# What makes a better minibinder for a DUF4440 domain-containing protein

Target, a DUF4440 domain-containing protein: MEQQISELEQQRFNYLLNKQYDEFAALCDADLRYVHSSGAIDDLSSYLQKLKSGFYEYQQLDYDINQVIDMQDYVMVTGDFYAQVLVDGQPISLKNRALCIWKKRGDEFKFFMYQGTPFTK

Starting minibinder: SEPVTEEQVEEALDKLEEAVTEAQNTTDPEEEKKLVKEVNYYLGKLTRLIYMYKKQNTSEEGKEAVEKFKDRKAELRDLAFPYAAKHRQ

In silico complex, binder last:
Amino acid sequence: MEQQISELEQQRFNYLLNKQYDEFAALCDADLRYVHSSGAIDDLSSYLQKLKSGFYEYQQLDYDINQVIDMQDYVMVTGDFYAQVLVDGQPISLKNRALCIWKKRGDEFKFFMYQGTPFTK
Amino acid sequence: SEPVTEEQVEEALDKLEEAVTEAQNTTDPEEEKKLVKEVNYYLGKLTRLIYMYKKQNTSEEGKEAVEKFKDRKAELRDLAFPYAAKHRQ
């Protein structure tokens, strides 16, 4: 389970970096809630629209996973998230203490929630 | 599944360093784009390898190794950013 989740996190980043947005969407639960460190919130539809239009363009993504916690129907992933991203063409550098949640759907996991809190150092 | 070894993590760090170093030395924009993709690939692979190594190596020596791996990855991540920004299109 932990290996599978760490592989899914790697895959999620690869899809975003390579602009494989349909493949990224297939990893996501229909009820995705993505809370950016700015406080902005996307659901799956609005996140995909912003990715496909080029409003968000990820240039670098990295993650230091701290914990993978099995919570039966969900898996919680904590760690430190690093990103270089263009938002409407403006470069933004992110360091977030991150919480990710993957939802169990049969034998699969779907990306269900992200929330990041910015940190320095 | 087989345990992640220190040698596997170090090999991935070496590959990351090679890609960053080559990106620093190339003047060909297409080669630089290829190297940026390799950097991102190995950053993602290292996320998985370092986490799995950490879960399997809980001794004080293992914890020290994890911190060394994370520090080296962070240095290489920071060095790689200028090249990633140049190839945003």
């Amino acid at each position: 389970m932990e290996q599978q989740i760490s592989e899914l996190e790697q895959q999620r980043f690869n899809y975003l970096l390579n602009k494989q947005y349909d493949e990224f969407a297939a990893l996501c639960d229909a009820d995705l809630r993505y809370v950016h460190s700015s406080g902005a919130i996307d659901d799956l539809s609005s996140y995909l629209q912003k990715l496909k239009s080029g409003f968000y363009e990820y240039q670098q993504l990295d993650y230091d996973i701290n914990q993978v916690i099995d919570m039966q129907d969900y898996v919680m992933v904590t760690g430190d998230f690093y990103a270089q991203v263009l938002v409407d063409g403006q470069p933004i550098s992110l360091k977030n203490r991150a919480l990710c949640i993957w939802k169990k759907r049969g034998d699969e996991f779907k990306f269900f929630m992200y929330q990041g809190t910015p940190f320095t150092k | 599944s087989e345990p992640v070894t220190e040698e596997q993590v170090e090999e991935a760090l070496d590959k990351l360093e090679e890609a960053v170093t080559e990106a620093q030395n190339t003047t060909d924009p297409e080669e630089e784009k290829k190297l940026v993709k390799e950097v991102n690939y190995y950053l993602g692979k290292l996320t998985r390898l370092i986490y799995m190594y950490k879960k399997q190596n809980t001794s004080e020596e293992g914890k020290e190794a994890v911190e060394k791996f994370k520090d080296r990855k962070a240095e290489l991540r920071d060095l790689a950013f200028p090249y990633a920004a140049k190839h945003r299109q």

Neither the structures nor the outcomes below were measured in a lab: a structure prediction model supplied the poses, and its confidence in the interface was used to judge each change in binding.

## L43I, G44E and A84F

This mutant changed L43 and G44 in helix 2 and A84 in helix 3. It was a much poorer predicted binder than the starting design, which stayed the running best. I43 kept L43's contact with target D62, while E44 and F84 gained contacts with Q10 and with Q60 and Q84. The pose shifted, however, and N40 lost target L17 while T47 lost Y63. Placing bulk at G44 may have contributed, but the three edits can't be separated.

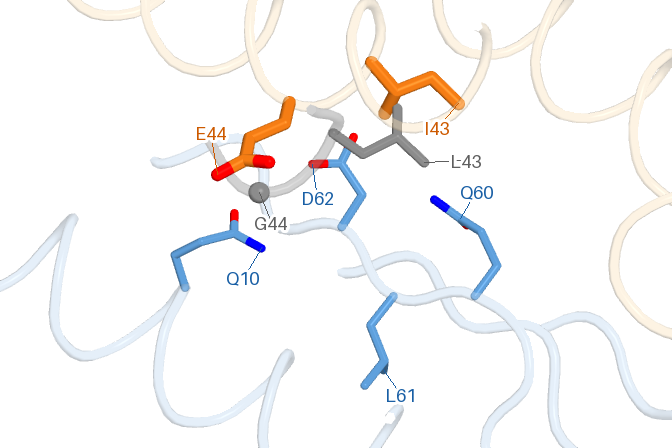
Binder edits L43I and G44E near target Q10, Q60, L61 and D62, with the old side chains gray, the new ones orange and the target's residues blue. These views use one predicted model apiece and draw its polar contacts as dashes; some don't hold up in repeat predictions, and the text doesn't count them.

## K73D and Q89N

K73 sits in helix 3 and Q89 at the end of the chain. Together these edits were predicted to destabilize the complex strongly, and neither was kept. K73 had formed salt bridges with target D62 and D64 and an H-bond to the backbone of Y63, while Q89 was only marginally near E57. The mutant's pose was too uncertain to read new contacts. The likely problem is charge: D73 would put a negative side chain beside two target acids.

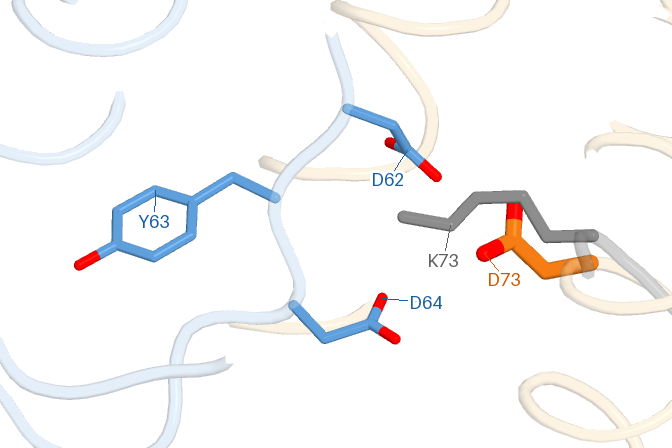
K73D laid onto the earlier design's pose, with target D62, Y63 and D64.

## Y51F and R88L

One edit fell in helix 2, the other in the C-terminal loop. Predicted affinity was essentially unchanged, and the running best stayed in place. Y51 had H-bonded to target E2 and to the backbone of V68; F51 has no hydroxyl and lost both bonds, but still packed on E2, I65 and V68. L88 lost R88's contacts with Q59 and L86, while R48 gained an H-bond to Q10. In this pairing, the tyrosine's hydroxyl seemed dispensable.

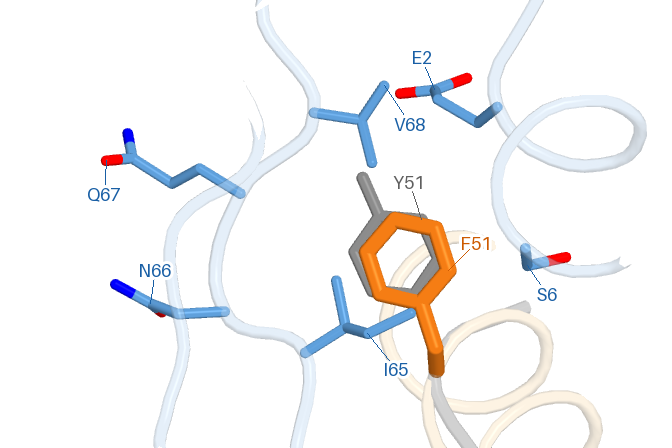
Y51F beside target E2, S6, I65, N66, Q67 and V68.

## F81Y, A84I and R88Q

Two helix 3 positions and the loop arginine changed here. The mutant was expected to have reduced affinity, so the edits were dropped. The contacts give little clue why. Y81 still touched target Q84, Q88 still touched Q59 and L86, and I84 even gained packing on Q60, where A84 had made only slight contact with Q59. No single edit can be blamed.

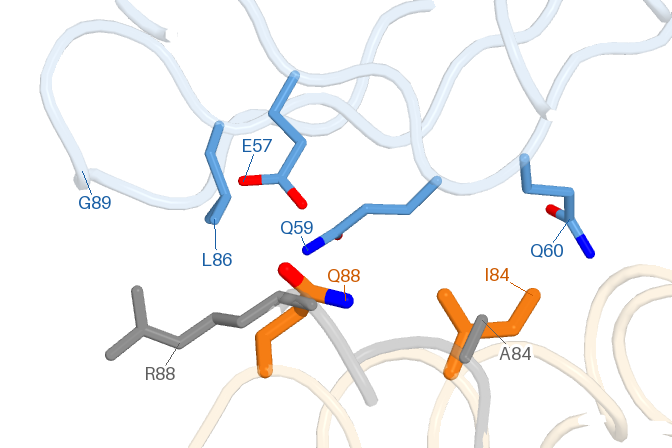
R88Q and A84I near target E57, Q59, Q60, L86 and G89.

## L43E, Y51R and R88K

This mutant placed charged residues at two helix 2 positions and exchanged one basic residue for another in the loop. Predicted affinity was much lower, and the running best was kept. L43 had packed on target D62, Y51 had covered a patch from E2 to V68, and R88 had rested on Q59 and L86. The new interface wasn't predicted with confidence. E43 would probably have been repelled by D62, though the other edits may have added to the loss.

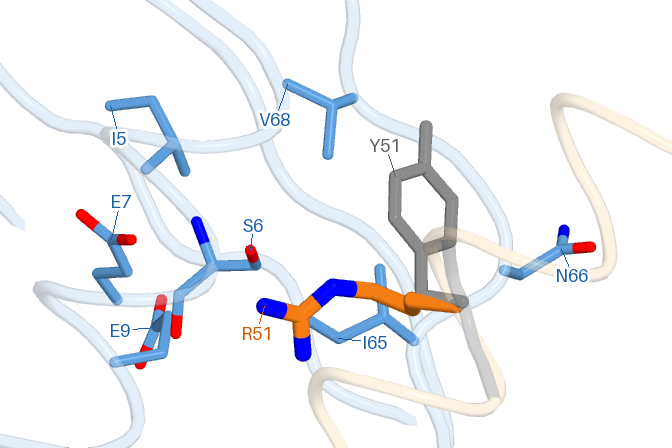
Y51R laid onto the earlier design's pose, with target I5, S6, E7, E9, I65, N66 and V68.

## R48M, R77E and A80K

R48 lies in helix 2, R77 and A80 in helix 3. The complex was predicted to be greatly destabilized, and the edits were not carried forward. R48 had packed on target S6 and E7, and R77 had paired with D62, packed on Y82 and made a backbone H-bond to Q60. A80 had been only marginally close to Q60. With no dependable pose, the new contacts are unknown, but E77 would probably replace an attraction to D62 with repulsion.

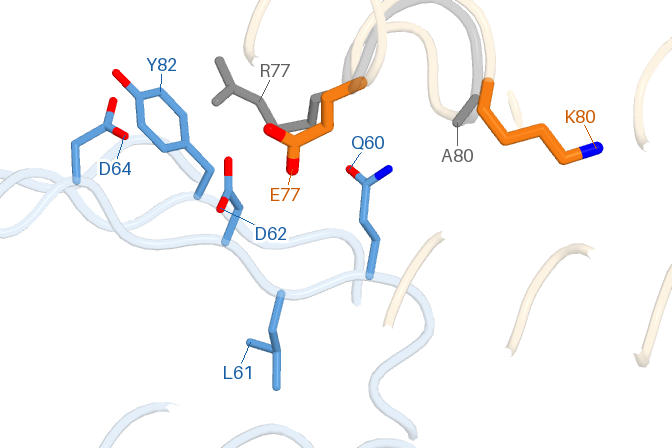
R77E and A80K laid onto the earlier design's pose, with target Q60, L61, D62, D64 and Y82.

## K54F and K70I

These edits replaced a lysine in helix 2 and another in helix 3 with hydrophobic residues. The mutant was predicted to bind about as well as the running best, which was retained. K54 had H-bonded to the backbone of target I65 and N66; F54 lacks the amine and came only slightly near N66. I70 likewise kept just a marginal approach to D64. R48 gained an H-bond to Q10, which may have offset some of the loss.

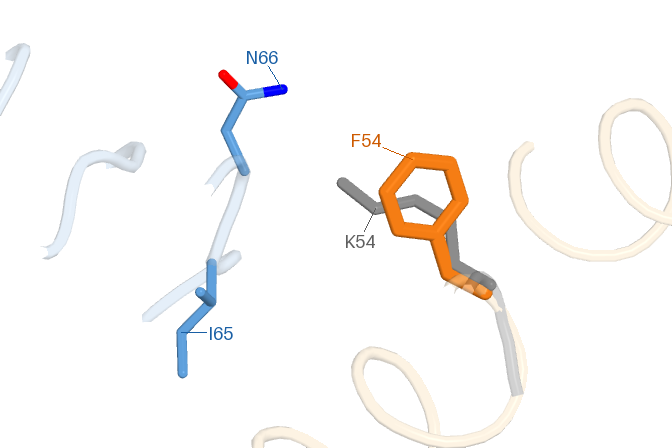
K54F near target I65 and N66.

## Y51V and A85V

Y51 is in helix 2 and A85 near the end of helix 3. This pair was a poorer predicted binder, and the running best remained unchanged. V51 is smaller and kept only the packing on target E2 and I65, losing N66, Q67, V68 and both H-bonds. V85 made only slight contact, as A85 had. Elsewhere, T47, K54 and K70 lost contacts, while R77 gained a salt bridge with D64. Y51F had also shed contacts without a predicted penalty, so the lost contacts alone don't settle the cause.

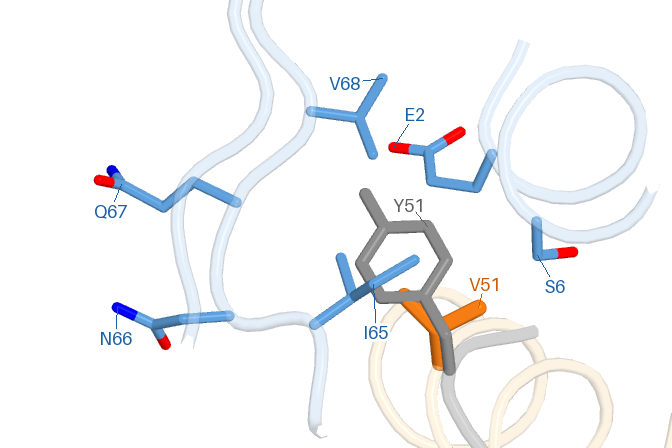
Y51V beside target E2, S6, I65, N66, Q67 and V68.

## G44Y, K45N and A85N

Two neighboring helix 2 residues changed along with A85 in helix 3. Predicted affinity fell sharply, and none of the edits was kept. Y44 actually gained contacts, packing on target Q10 and H-bonding to the backbone of S6. N45 lost K45's slight contact with Q10, and N85 stayed at the margin near Q59. Meanwhile R48 lost E7, K54 lost its bond to I65 and K70 lost D64. A large ring in place of glycine may have disturbed that neighboring packing.

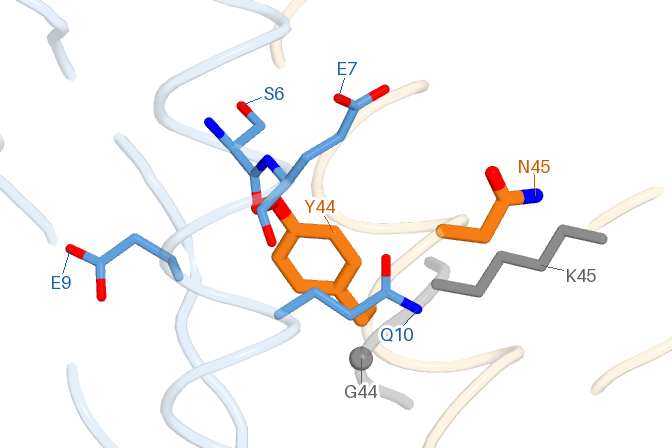
G44Y and K45N near target S6, E7, E9 and Q10.

## N40L, Y51W and R88Q

This mutant combined two helix 2 edits with one in the loop. It was a far poorer predicted binder, and the running best stood. N40 had packed on target L17, Y51 on the stretch around E2 and I65 to V68, and R88 on Q59 and L86. The mutant's interface was too uncertain to show what replaced those contacts. Nothing here separates the effects of the more hydrophobic L40, the larger W51 and the uncharged Q88.

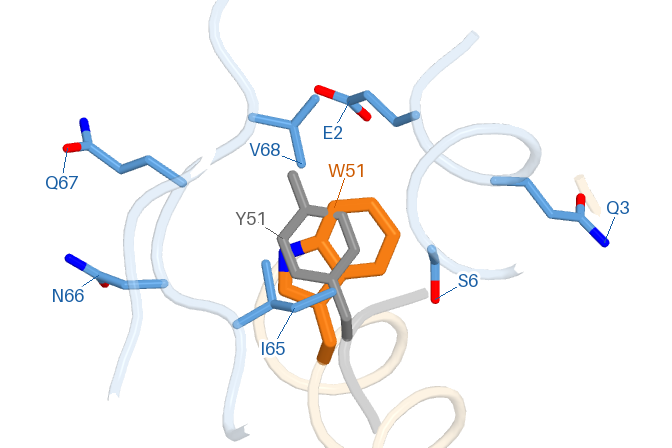
Y51W beside target E2, Q3, S6, I65, N66, Q67 and V68.

## K55E and A85F

K55 sits in helix 2, A85 in helix 3. No real change in affinity was predicted, so the running best was left alone. K55 had formed a salt bridge with target E2; E55 put two negative charges close together instead. F85, however, packed on Q59, Q84, V85, L86 and P91, where A85 had made only slight contact. The added aromatic packing may have balanced the charge clash, but neither edit was tested alone.

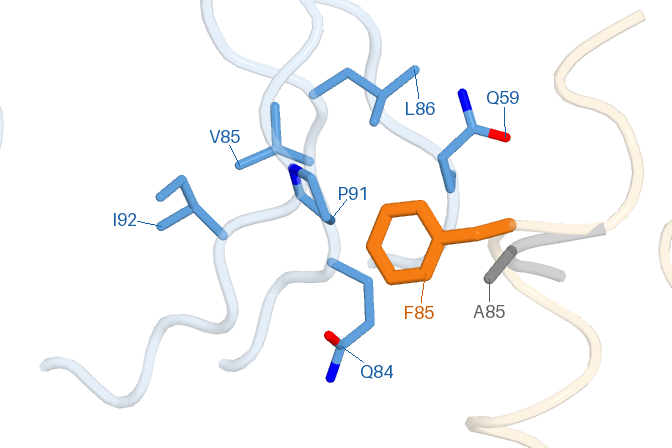
A85F near target Q59, Q84, V85, L86, P91 and I92.

## R48F, K73Y and R88Q

Each edit removed a basic side chain, from helix 2, helix 3 and the loop in turn. The mutant was predicted to destabilize the complex severely, and the running best was kept. R48 had packed on target S6 and E7, K73 had paired with D62 and D64, and R88 had touched Q59 and L86. No reliable new contacts could be read. Losing K73's positive charge opposite two acids is a plausible contributor, as it was with K73D.

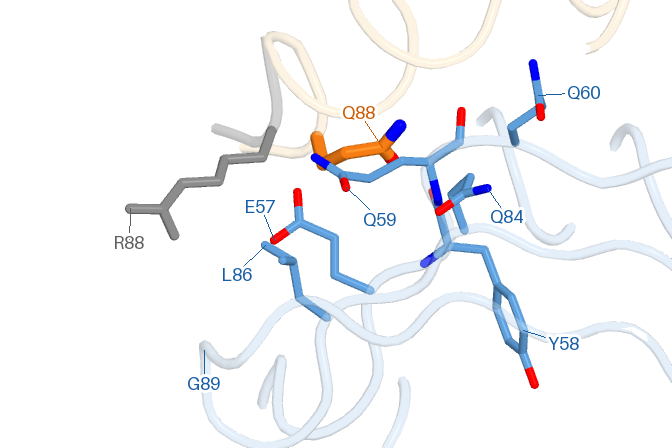
R88Q laid onto the earlier design's pose, with target E57, Y58, Q59, Q60, Q84, L86 and G89.

## N40W, G44Y and K45L

All three edits were in helix 2. Predicted affinity was much lower, and the edits were discarded. N40 had packed on target L17, while G44 and K45 had only skirted Q10. The model couldn't place the mutant's interface with confidence. Two large aromatic side chains so close together may have been too bulky for this stretch, though the share of each edit is unknown.

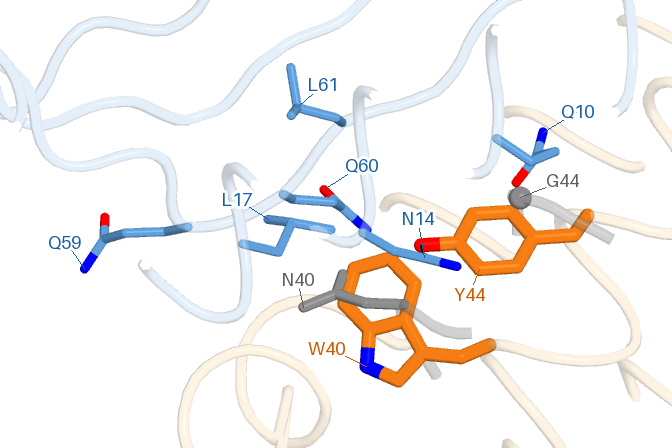
N40W and G44Y near target Q10, N14, L17, Q59, Q60 and L61.

## Y51L, A84R and R88H

This mutant changed one residue each in helix 2, helix 3 and the loop. It was expected to bind less well than the running best, which was retained. L51 kept only target E2 and I65. R84 gained a salt bridge with D62 and an H-bond to Q60, and H88 touched L17 and Q59 and H-bonded to the backbone of Q59. Yet the pose shifted, and N40, T47 and R48 lost contacts. The new polar contacts may not have made up for those losses.

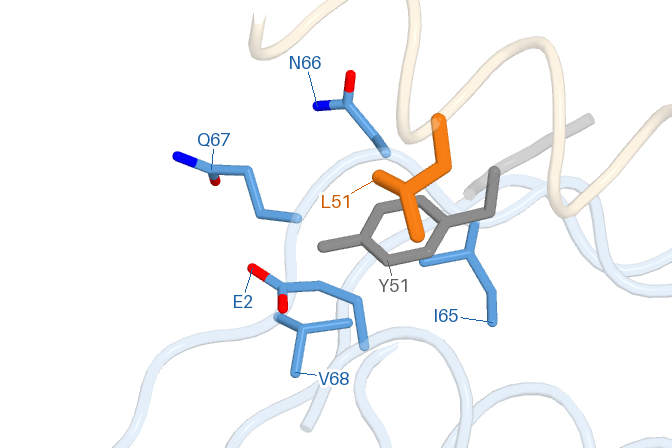
Y51L beside target E2, I65, N66, Q67 and V68.

## G44Y and R88L

A helix 2 glycine and the loop arginine changed together. The result was a much poorer predicted binder, and the running best held. Y44 packed on target Q10, F13, N14 and L17, and L88 touched P91. Against that, K54 lost its bond to the backbone of I65, K70 its contact with D64, and K73 its bond to the backbone of Y63. As before, bulk at position 44 may have gained local contacts at its neighbors' expense.

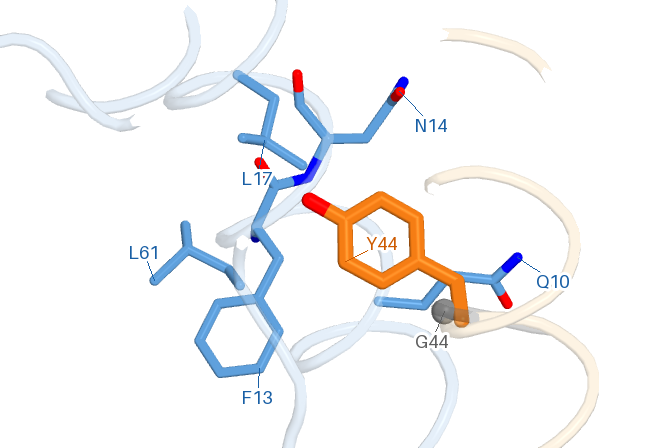
G44Y near target Q10, F13, N14, L17 and L61.

## E10D, N40Q and K70M

The edits fell in helix 1, helix 2 and helix 3. Together they were predicted to stabilize the complex, and this mutant became the running best. Q40, one carbon longer than N40, kept target L17 and added packing on Q60 and an H-bond to the backbone of L61. M70 stayed packed on D64, and D10, like E10, had no target contact. R77 gained a salt bridge with D64 and F81 more packing, though T47 and K73 each lost a contact with Y63. Q40's longer reach may have helped, but it wasn't tested alone.

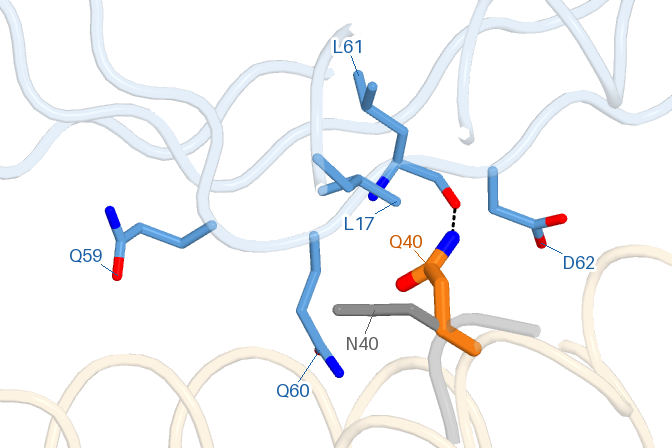
N40Q near target L17, Q59, Q60, L61 and D62.

## K73I and F81H

Both positions are in helix 3. Predicted affinity dropped steeply, and the running best, now carrying D10, Q40 and M70, was kept. K73 had paired with target D62 and D64. F81 had packed on Q60, L61, Y82, A83 and Q84 and made a backbone H-bond to Q60. The mutant's pose was unreliable. I73 cannot pair with the acids and H81 is smaller and more polar than phenylalanine, so either edit could have hurt.

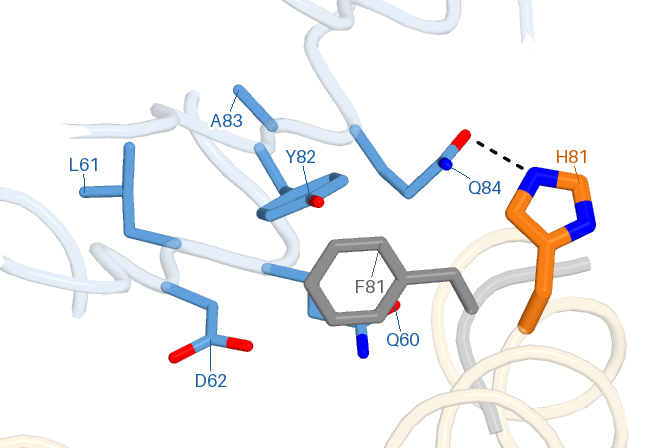
F81H near target Q60, L61, D62, Y82, A83 and Q84.

## E22Q, V36L and P82E

These edits were spread over helices 1, 2 and 3. The mutant was a better predicted binder, and all three were carried forward in the new running best. The contacts don't explain the gain. Position 22 didn't touch the target before or after, L36 made the same slight approach to target Q60 as V36, and E82 lost P82's marginal contact with Q84. The only listed gain was Y51 packing on Q67.

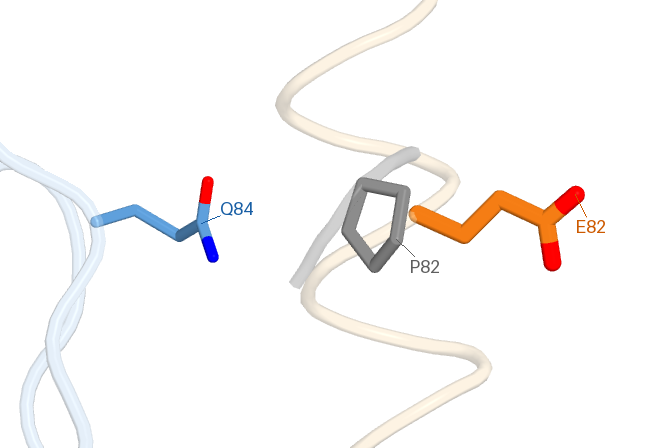
P82E near target Q84.

## Y51T and A84V

Here a helix 2 tyrosine and a helix 3 alanine changed. Predicted affinity was higher, and both edits joined the running best. T51 kept only target E2, giving up the packing on I65 through V68 and the H-bond to the backbone of V68. V84 packed on Q60, as A84 had by then. Nearby, M52 gained E2 and Q3, and K55 gained packing on E2. Those new contacts may have compensated, but the edits weren't separated.

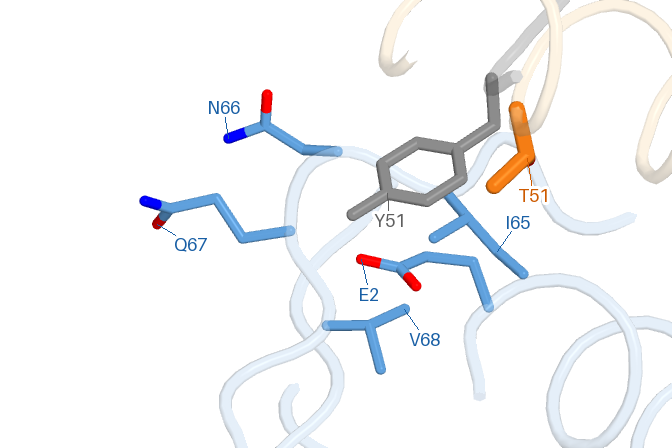
Y51T beside target E2, I65, N66, Q67 and V68.

This last mutant was the overall best, with a much higher predicted affinity than the starting design. It carried E10D, E22Q, V36L, N40Q, Y51T, K70M, P82E and A84V.

Final minibinder: SEPVTEEQVDEALDKLEEAVTQAQNTTDPEEEKKLLKEVQYYLGKLTRLITMYKKQNTSEEGKEAVEKFMDRKAELRDLAFEYVAKHRQ

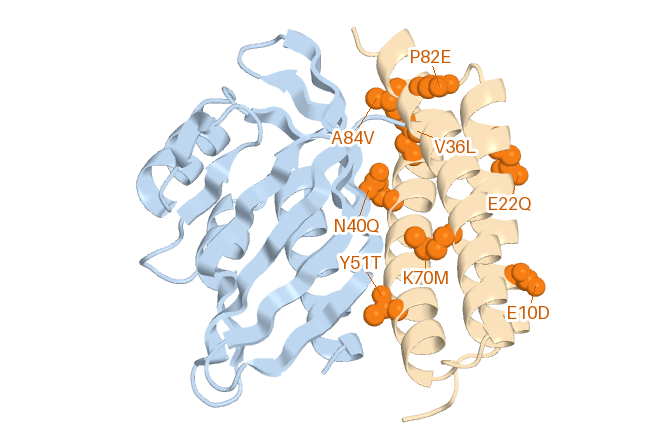
The whole final complex, with the target pale blue, the binder pale orange and the side chains that differ from the start shown as orange spheres.

## What this target wants from a binder

The predictions favor a basic patch on helix 3 facing target D62 and D64. K73 looks most important: acidic, aromatic and aliphatic replacements all came with large predicted losses, though always alongside another edit. R77 serves the same acids, and its one reversal to glutamate, in a triple mutant, also did badly. Next to them, F81 is best left as phenylalanine, since tyrosine and histidine both appeared in poorer mutants.

On helix 2, position 40 favored a polar side chain with some reach: glutamine was in an improved mutant, leucine and tryptophan in much poorer ones. G44 is best left small, as every mutant with glutamate or tyrosine there fared far worse, even when the new side chain gained contacts. L43 is also best kept, with less certainty.

Other positions looked more forgiving. At 51, phenylalanine was neutral and threonine came with a gain, but valine, leucine, arginine and tryptophan came with losses, so the partners and background probably matter. At 84, valine was in a better mutant, while isoleucine, phenylalanine and arginine were in poorer ones. K54, K55 and K70 each changed without a predicted penalty in at least one combination.

Above all, avoid putting negative charge near D62 and D64 or bulk at G44, and don't judge an edit by its new contacts alone. Several mutants gained contacts and were still predicted to bind worse.